# Reading a Nanobody Interface on PqqD

The target is the pyrroloquinoline quinone biosynthesis peptide chaperone PqqD from Hyphomicrobiales, possibly one domain of it.

Target sequence: MGDARCADAGLWRSGAHPARRIPSGGQKVSTPRTRAIVSQDARPTLPHHIRIQFDPVRQAWAVLSPERVFWPNDVSLDILRLCDGRSTVAAITDRLAAEYDADAKDVAADVHDFLQEWTDKLLVKL

Starting nanobody, numbered sequentially along the chain: QVQLQESGGGLVQPGGSLRLSCAASGTLIGVLLLGWYRQAPGKERELVASIYTDGGTLYAESVEGRFTISRDNVKNTLYLQMNSLKPEDTAMYYCRDADDGSWGQGTQVTVSS

Predicted starting complex, target first:
């Protein structure tokens, strides 16, 4: 049972649907990227080329990027489903803390770490 | 794990067309994401096109509008239709299961006048 939280991101555009190419280290070979840092007022969103899809064969939810398939856990999926470009990181944290009846500080750390990892891989846009 | 075998490459003039095939050793039904990749001499391997199990597709900007990826789950074959070929499309082409598939030998496409 693999942990799909650590994932590489490719630079892609949708062929069937117009899509913007997202820069990554490989395709930007000559230009260092400034790291986008997750802040409480950021409004994270999933790029449209990232898809959350149920796989009936494996009975699990997959996150599909152009180059790779990821199998996140339920908490990661809940975070990703709240990345709608309208909710702040603070609001996502508060909602998940309430839904899980969990300590808001613990939830905030988990949300921040998850979003930072996925932003660093260009799977989430801040 | 499904094994994939590429074919259909060759020499073609600029503006020409080729169709690449990728035959699977078994069913493609459980394969969520298939892709065509290419590697030109002296360059890193790059994704050319992807197709999801629900039929959605994604293309590299350099090939959009010229290449079409498709899959046939009855024949268990992935295709890449390449039209309006350019010299910069010259590369070894590979198909791959994006969920931890291995790389095959590839099929060479050479576009030159």
């Amino acid at each position: 049972m693999g942990d799909a939280r650590c994932a590489d991101a490719g630079l892609w555009r949708s062929g069937a649907h117009p899509a913007r190419r997202i820069p990554s280290g490989g395709q930007k070979v000559s230009t260092p990227r400034t790291r986008a840092i997750v802040s409480q007022d950021a409004r994270p969103t999933l790029p449209h080329h990232i898809r959350i899809q149920f796989d009936p064969v494996r009975q699990a939810w997959a996150v599909l990027s152009p180059e790779r398939v990821f199998w996140p856990n339920d908490v990661s999926l809940d975070i990703l489903r709240l990345c709608d470009g309208r909710s702040t990181v603070a609001a996502i944290t508060d909602r998940l803390a309430a839904e899980y009846d969990a300590d808001a500080k613990d939830v905030a750390a988990d949300v921040h770490d998850f979003l930072q990892e996925w932003t660093d891989k260009l799977l989430v846009k801040l | 794990q499904v094994q994939l075998q590429e074919s259909g490459g060759g020499l073609v003039q600029p503006g020409g067309s080729l169709r690449l095939s990728c035959a699977a050793s078994g069913t493609l039904i459980g394969v969520l994401l298939l892709g065509w990749y290419r590697q030109a001499p002296g360059k890193e391997r790059e994704l050319v096109a992807s197709i999801y199990t629900d039929g959605g597709t994604l293309y590299a900007e350099s090939v959009e509008g010229r290449f079409t990826i498709s899959r046939d789950n009855v024949k268990n074959t992935l295709y890449l239709q390449m039209n309006s070929l350019k010299p910069e499309d010259t590369a070894m082409y590979y198909c791959r299961d994006a969920d931890d598939g291995s790389w095959g030998q590839g099929t060479q496409v050479t576009v030159s006048s």

Every structure here is a model, and every binding outcome is a computed prediction made from those modelled interfaces, not a measurement.

## CDR2 and a neighbour in CDR3

The first design makes two changes in CDR2: T to S at position 53 and L to V at position 58. In the starting binder, T53 sits near the target's Q53 without a firm contact, while L58 packs against the target's P66. Swap in both changes and the binder is predicted to end up a stronger one, so this design becomes the running best. S53 now hydrogen-bonds to the target's Q53, and V58 keeps its place on P66. Serine's small polar side chain probably suits a polar partner, though the two changes are not separated.

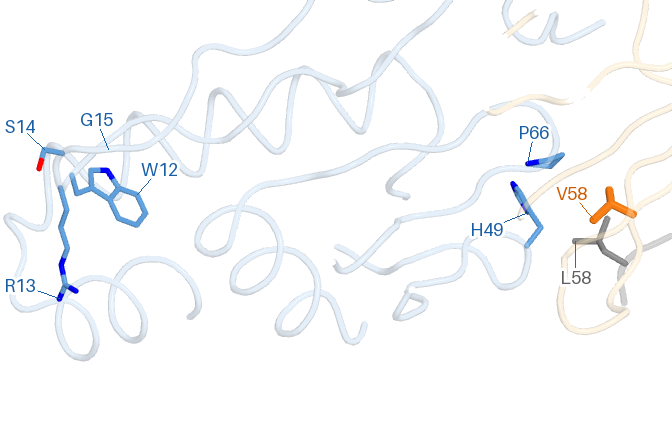
Close-up of L to V at position 58, with the old side chain in gray, the new one in orange and target residues, including H49 and P66, in blue. Only one of the repeated predictions is pictured each time, with dashes for its possible hydrogen bonds; a bond that most other predictions lack is treated as absent in the text.

The next design combines Y to T at position 52, in CDR2, with A to V at position 98, in CDR3. Y52 hydrogen-bonds through its side chain to the backbone of the target's H49 and packs on R51, L64 and S65; A98 lies close to E67, R68 and V69 with little real contact. The two changes, applied to this binder, are predicted to yield a far looser binder of the target, and the running best stays. The model finds no reliable placement for the pair, so there are no new contacts to read. Threonine has no aromatic ring to cover what tyrosine covered, which may be part of the reason.

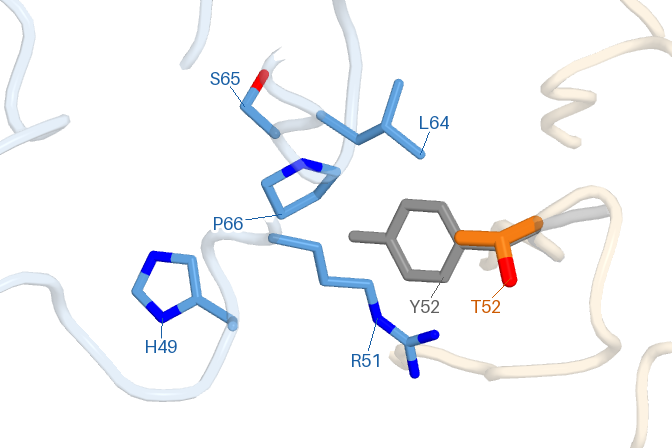
Close-up of Y to T at position 52, laid onto the earlier design's pose, with target residues H49, R51, L64, S65 and P66.

## CDR1, positions 32 and 33

Here there is a single change, L to F at position 33. L33 packs on four target residues: P66, E67, R68 and V69. With F at position 33, predicted binding comes out far weaker than for the running best, which is kept. The modelled complex is too uncertain to give contacts. Phenylalanine is bulkier than leucine, and this spot may lack room for it.

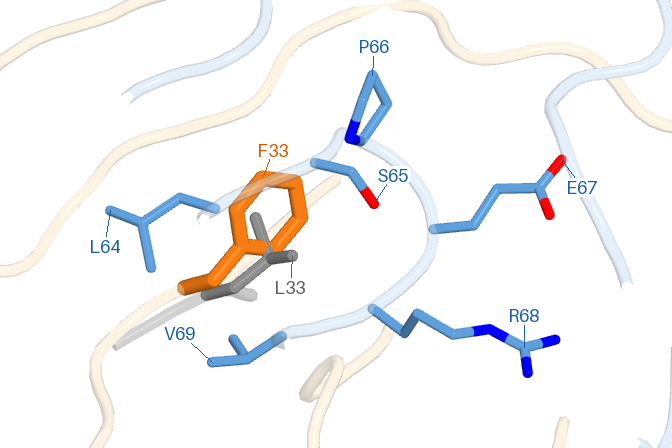
Close-up of L to F at position 33, with target residues L64, S65, P66, E67, R68 and V69.

The next design changes L to K at position 32 and D to R at position 100. L32 packs on the target's D55, L64, V69 and W71; D100, in CDR3, has no steady contact. For this pair, the model expects binding to fall a long way, and the running best is unchanged. Again the model cannot settle on how the binder sits. Lysine brings a charge to a largely greasy patch, and the second change reverses a charge, so either could be responsible.

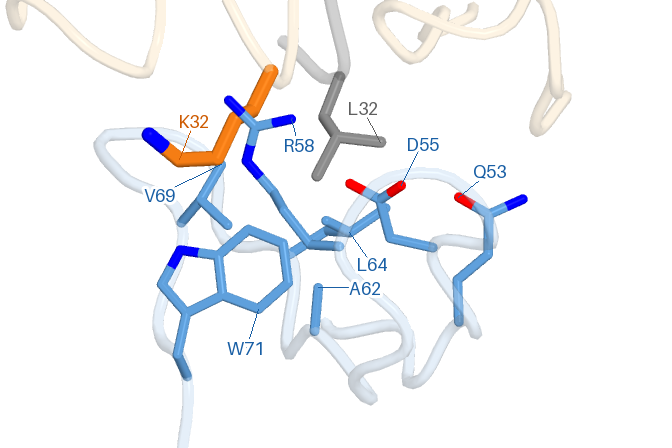
Close-up of L to K at position 32, with target residues including D55, L64, V69 and W71.

## CDR3, positions 99 to 101

Two changes come together here: D to G at position 99 and G to A at position 101. D99 forms a salt bridge with the target's R58, while G101 touches nothing steadily. The variant's predicted affinity probably stays about level with the running best, which is not replaced. The pose shifts, and the binder's D97 now forms a salt bridge with R58. L32 loses V69 and W71, while A98 gains R68. One acidic residue standing in for another may be why little changes overall.

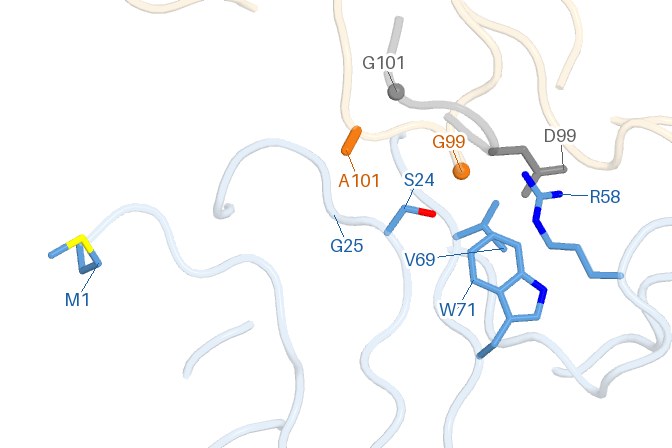
Close-up of D to G at position 99 and G to A at position 101, with target residues including R58, V69 and W71.

The same two positions change differently in the next design: D to T at 99 and G to D at 101. The starting point is again D99 bridged to the target's R58, with G101 out of steady contact. Once both changes are in the sequence, affinity is predicted to be higher, and this design becomes the running best. T99 packs on the target's W71, the salt bridge is gone, and L32 no longer packs on W71. D101 still has no steady contact. Threonine's partly nonpolar side chain can plausibly rest against an aromatic ring, but the contacts do not fully explain the gain.

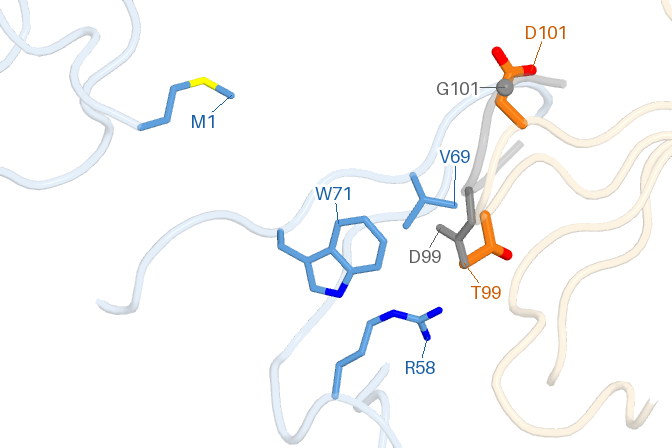
Close-up of D to T at position 99 and G to D at position 101, with target residues M1, R58, V69 and W71.

## CDR2 at its charged end, then its centre

Next come D to H at position 54 and V to Q at position 58. D54 forms a salt bridge with the target's R51 and hydrogen-bonds to its Q53; V58 packs on P66. Swap in this pair and the binder is predicted to end up far weaker, so the running best stands. H54 still hydrogen-bonds to R51 and packs on it, and Q58 still packs on P66, but Y52 loses R51 and Y37 loses E67. Losing aspartate's full negative charge opposite an arginine is a likely cost, though Q58 may share the blame.

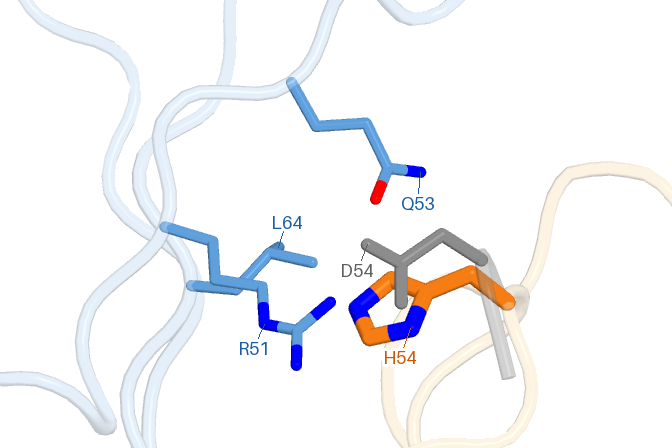
Close-up of D to H at position 54, with target residues R51, Q53 and L64.

The next design pairs L to I at position 32 with Y to L at position 52. L32 now packs on the target's D55, L64 and V69. Y52 bonds to the backbone of H49 and packs on R51, L64, S65 and P66. The pair, applied to this binder, is predicted to yield a looser binder, and the running best is kept. I32 holds its contacts and adds W71, but L52 keeps only R51 and L64. The pose shifts, and S53 loses its hydrogen bond to Q53. Leucine cannot make tyrosine's hydrogen bond, which probably contributes.

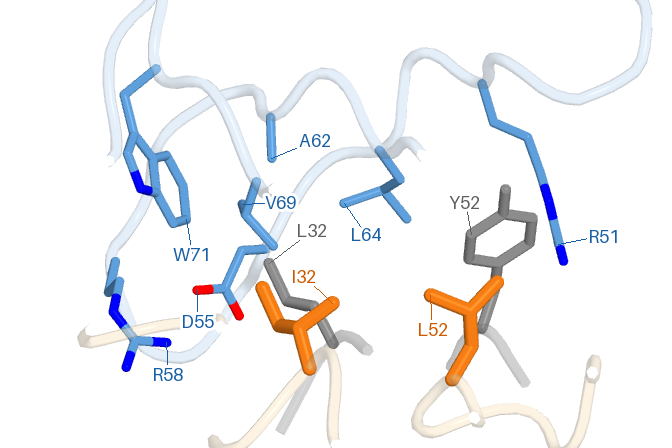
Close-up of L to I at position 32 and Y to L at position 52, with target residues including R51, D55, L64 and W71.

## Where CDR1 meets CDR3

This design changes L to V at position 33 and A to T at position 98. L33 packs on the target's P66, E67, R68 and V69, while A98 merely sits near E67 and V69. With both changes, predicted binding comes out stronger than for the running best, and the design takes its place. V33 packs on L64 and V69, and T98 packs on E67 and R68. Some contacts disappear, including a hydrogen bond from G30's backbone to R58. Threonine is larger than alanine and partly polar, which may suit the charged pair E67 and R68.

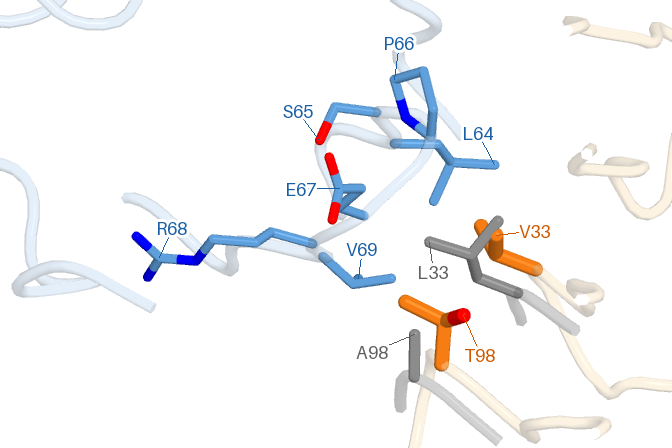
Close-up of L to V at position 33 and A to T at position 98, with target residues L64, S65, P66, E67, R68 and V69.

## The centre of CDR2, positions 50 and 52

The changes are S to W at position 50 and Y to N at position 52. S50's side chain hydrogen-bonds to the backbone of the target's P66 and also packs on it; Y52 keeps its H49 bond and its four packing partners. For this pair, the model expects binding to fall sharply, and the running best remains. No trustworthy pose emerges. Tryptophan is far larger than serine, and asparagine lacks tyrosine's ring, so both are suspects.

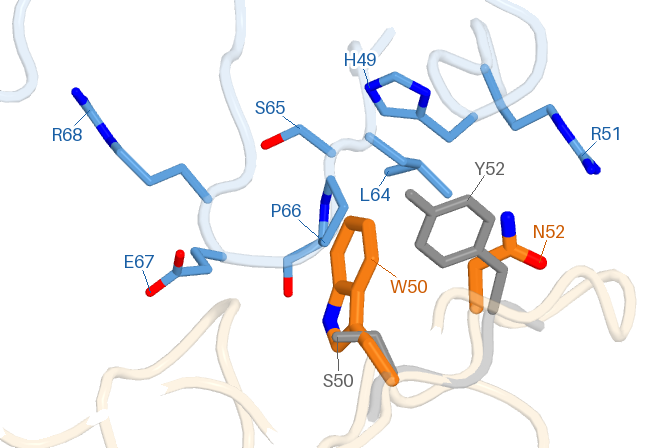
Close-up of Y to N at position 52 and S to W at position 50, laid onto the earlier design's pose, with target residues including H49, R51, L64 and P66.

Now Y to L at position 52 is made alone, against the same H49 bond and the same packing on R51, L64, S65 and P66. The variant's affinity probably sinks far below that of the running best, which carries on. The model gives no dependable contacts. With nothing else altered, the predicted loss belongs to this change, and the missing ring and hydroxyl are the likely reason. Why the same change looked less costly beside I32 is not clear from the contacts.

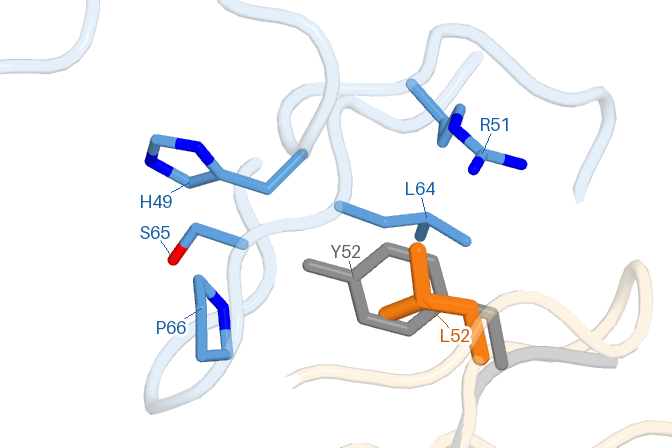
Close-up of Y to L at position 52, laid onto the earlier design's pose, with target residues H49, R51, L64, S65 and P66.

The next design has G to R at position 30 and Y to F at position 52. G30 has no steady contact, and Y52 plays its usual double role. Once both changes are in the sequence, affinity is predicted to be lower, and the running best stays. R30 packs on the target's V57. F52 keeps all four packing partners but loses the bond to H49, and T99 loses W71. Phenylalanine retains the ring without the hydroxyl, a plausible source of the loss.

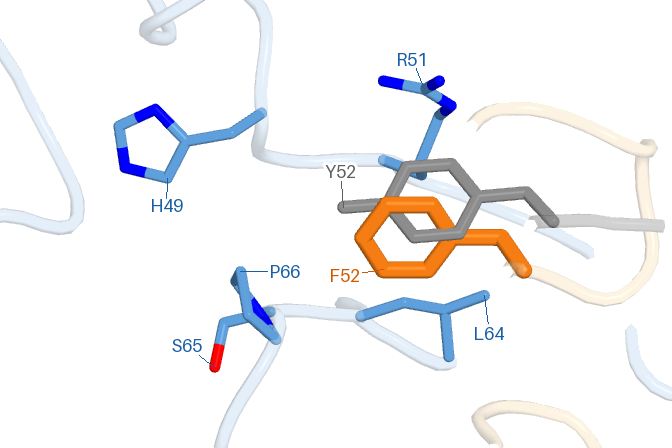
Close-up of Y to F at position 52, from the design that also changes position 30, with target residues H49, R51, L64, S65 and P66.

Y to F at position 52 returns, this time with L to I at position 28, a CDR1 residue without steady target contact. Swap in the two and the binder is predicted to end up weaker, leaving the running best in place. F52 again packs fully without the H49 bond, and I28 still touches nothing steadily. V33 gains P66 and D54 gains packing on Q53. The missing hydroxyl is again a reasonable suspect.

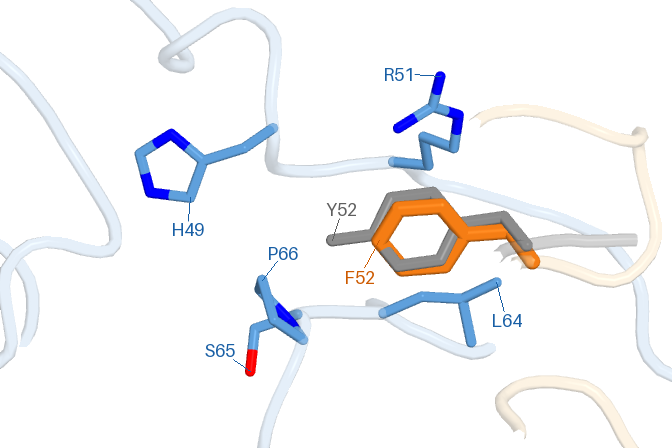
Close-up of Y to F at position 52, from the design that also changes position 28, with target residues H49, R51, L64, S65 and P66.

The next partner for Y to F at position 52 is T to S at position 99, where T99 packs on the target's W71. The pair, applied to this binder, is predicted to yield a looser binder, and the running best holds. F52 behaves as before, while S99 lies near R58, V69 and W71 without gripping any of them. Serine is smaller than threonine, so both changes may cost something.

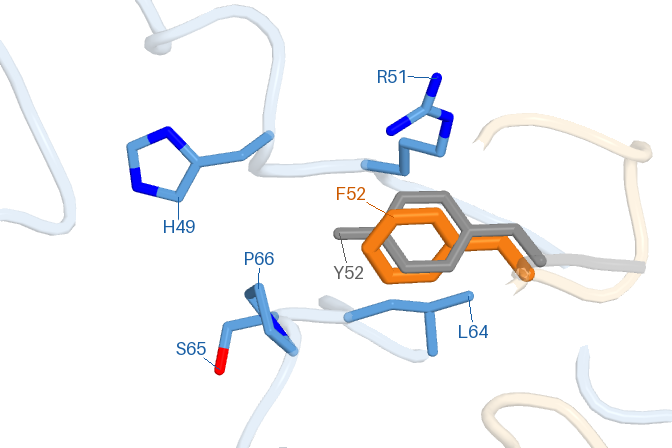
Close-up of Y to F at position 52, from the design that also changes position 99, with target residues H49, R51, L64, S65 and P66.

## CDR1 and its partners

This design changes V to L at position 33 and T to V at position 98. V33 packs on the target's L64 and V69, and T98 on E67 and R68. With both changes, predicted binding comes out far weaker than for the running best, which is retained. L33 keeps V69 but loses L64, and V98 keeps both its partners. Valine gives up threonine's polar group beside two charged residues, but the contacts alone do not account for so large a drop.

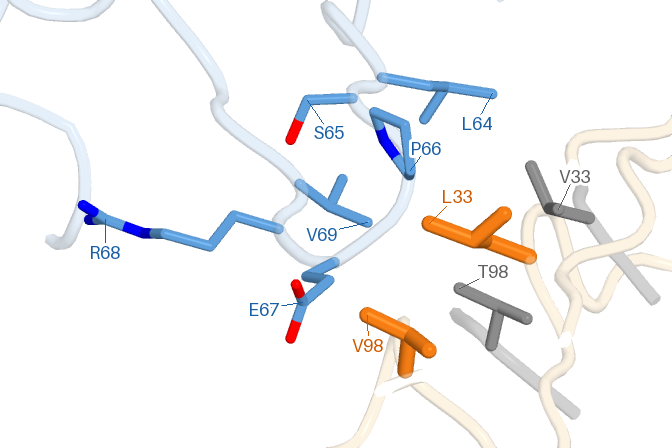
Close-up of V to L at position 33 and T to V at position 98, with target residues L64, S65, P66, E67, R68 and V69.

Next, L to E at position 32 joins S to H at position 53. L32 packs on the target's D55 and L64, and S53 hydrogen-bonds to Q53. For this pair, the model expects binding to fall, and the running best is unchanged. E32 keeps its packing and gains a hydrogen bond to Q53, but it puts a negative charge close to the negative D55. H53 has no firm hold on Q53, and T99 loses W71. Repulsion between like charges is a likely contributor.

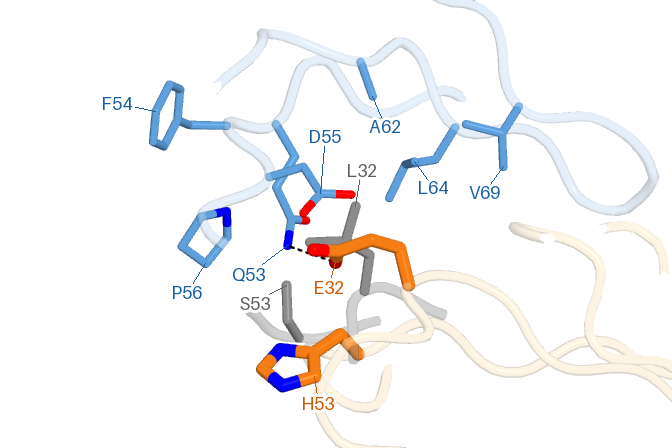
Close-up of L to E at position 32 and S to H at position 53, with target residues including Q53, D55, L64 and V69.

A single change follows: I to A at position 29, a CDR1 residue with no steady contact with the target. The variant's affinity probably rises above that of the running best, and it becomes the new one. A29 makes no steady contact either, so the interface offers no explanation. An indirect effect on the loop is possible, but nothing here shows one.

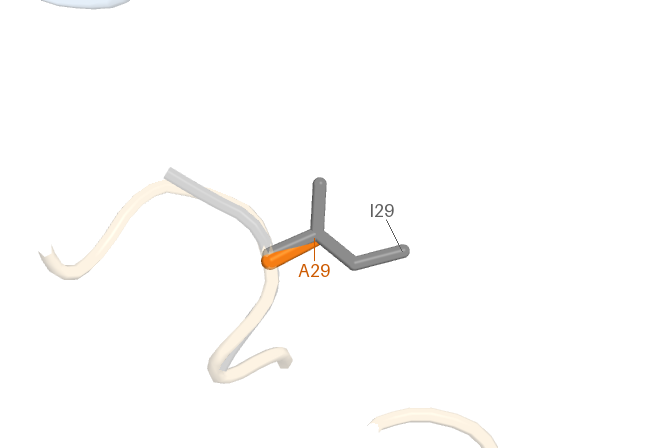
Close-up of I to A at position 29, with the old binder laid onto the new pose and no target residue close enough to be drawn.

The next design changes L to F at position 32 and S to Q at position 50. L32 packs on the target's D55 and L64; S50 bonds to the backbone of P66 and packs on it. Once both changes are in the sequence, affinity is predicted to be far lower, and the running best stays. The model cannot place this binder with any certainty. Both new side chains are larger than the old ones, so crowding is possible at either position.

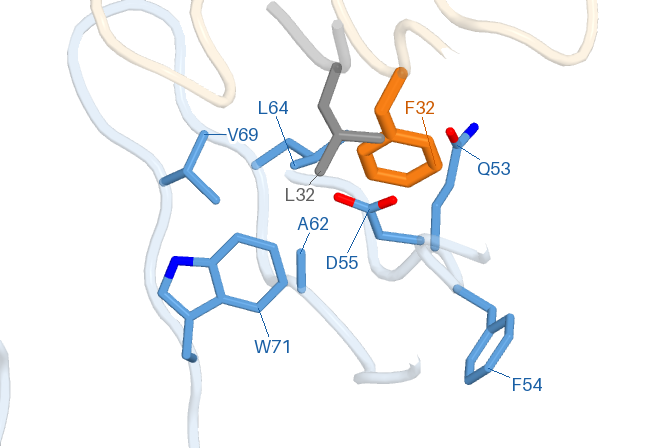
Close-up of L to F at position 32, with target residues including Q53, D55, L64, V69 and W71.

## What this target wants from a binder

The overall best is the design with A29, V33, S53, V58, T98, T99 and D101, predicted to bind far more strongly than the start.

Final sequence: QVQLQESGGGLVQPGGSLRLSCAASGTLAGVLVLGWYRQAPGKERELVASIYSDGGTVYAESVEGRFTISRDNVKNTLYLQMNSLKPEDTAMYYCRDTTDDSWGQGTQVTVSS

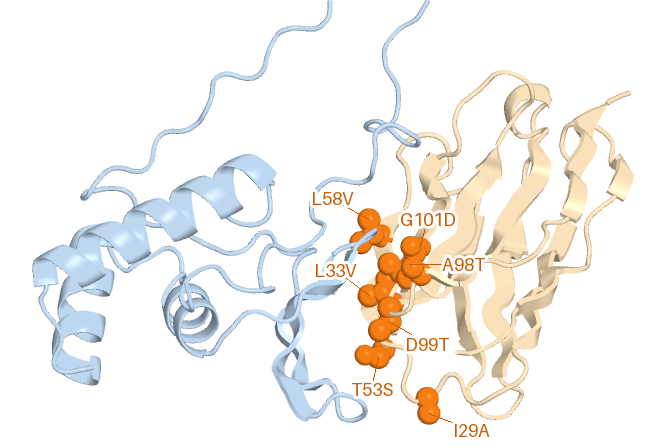
The whole final complex, with the target in pale blue, the binder in pale orange and the side chains that differ from the start as orange spheres.

The predictions favor a binder whose CDR2 carries much of the interface. Position 52 wants tyrosine: leucine alone is predicted to cost a great deal, and phenylalanine does worse in every pairing tried, though never alone. Position 54 seems to want aspartate opposite the target's R51, and position 50 a small serine beside P66, but both rest on paired changes. Serine at 53 and valine at 58 arrive together in a favorable design.

In CDR1, position 32 suits leucine against the target's D55 and L64. Charged or bulkier replacements are best avoided there, although each was tested with a partner. Position 33 wants a modest nonpolar side chain: phenylalanine alone is predicted to be very costly, while valine does well alongside T98.

In CDR3, threonine looks favorable at 98, beside E67 and R68, and at 99, against W71, again with the credit shared. A salt bridge from position 99 to R58 appears dispensable, and in the final model D100 makes one instead. Finally, the gain from alanine at 29 is a reminder that a residue without target contact can still matter to the prediction.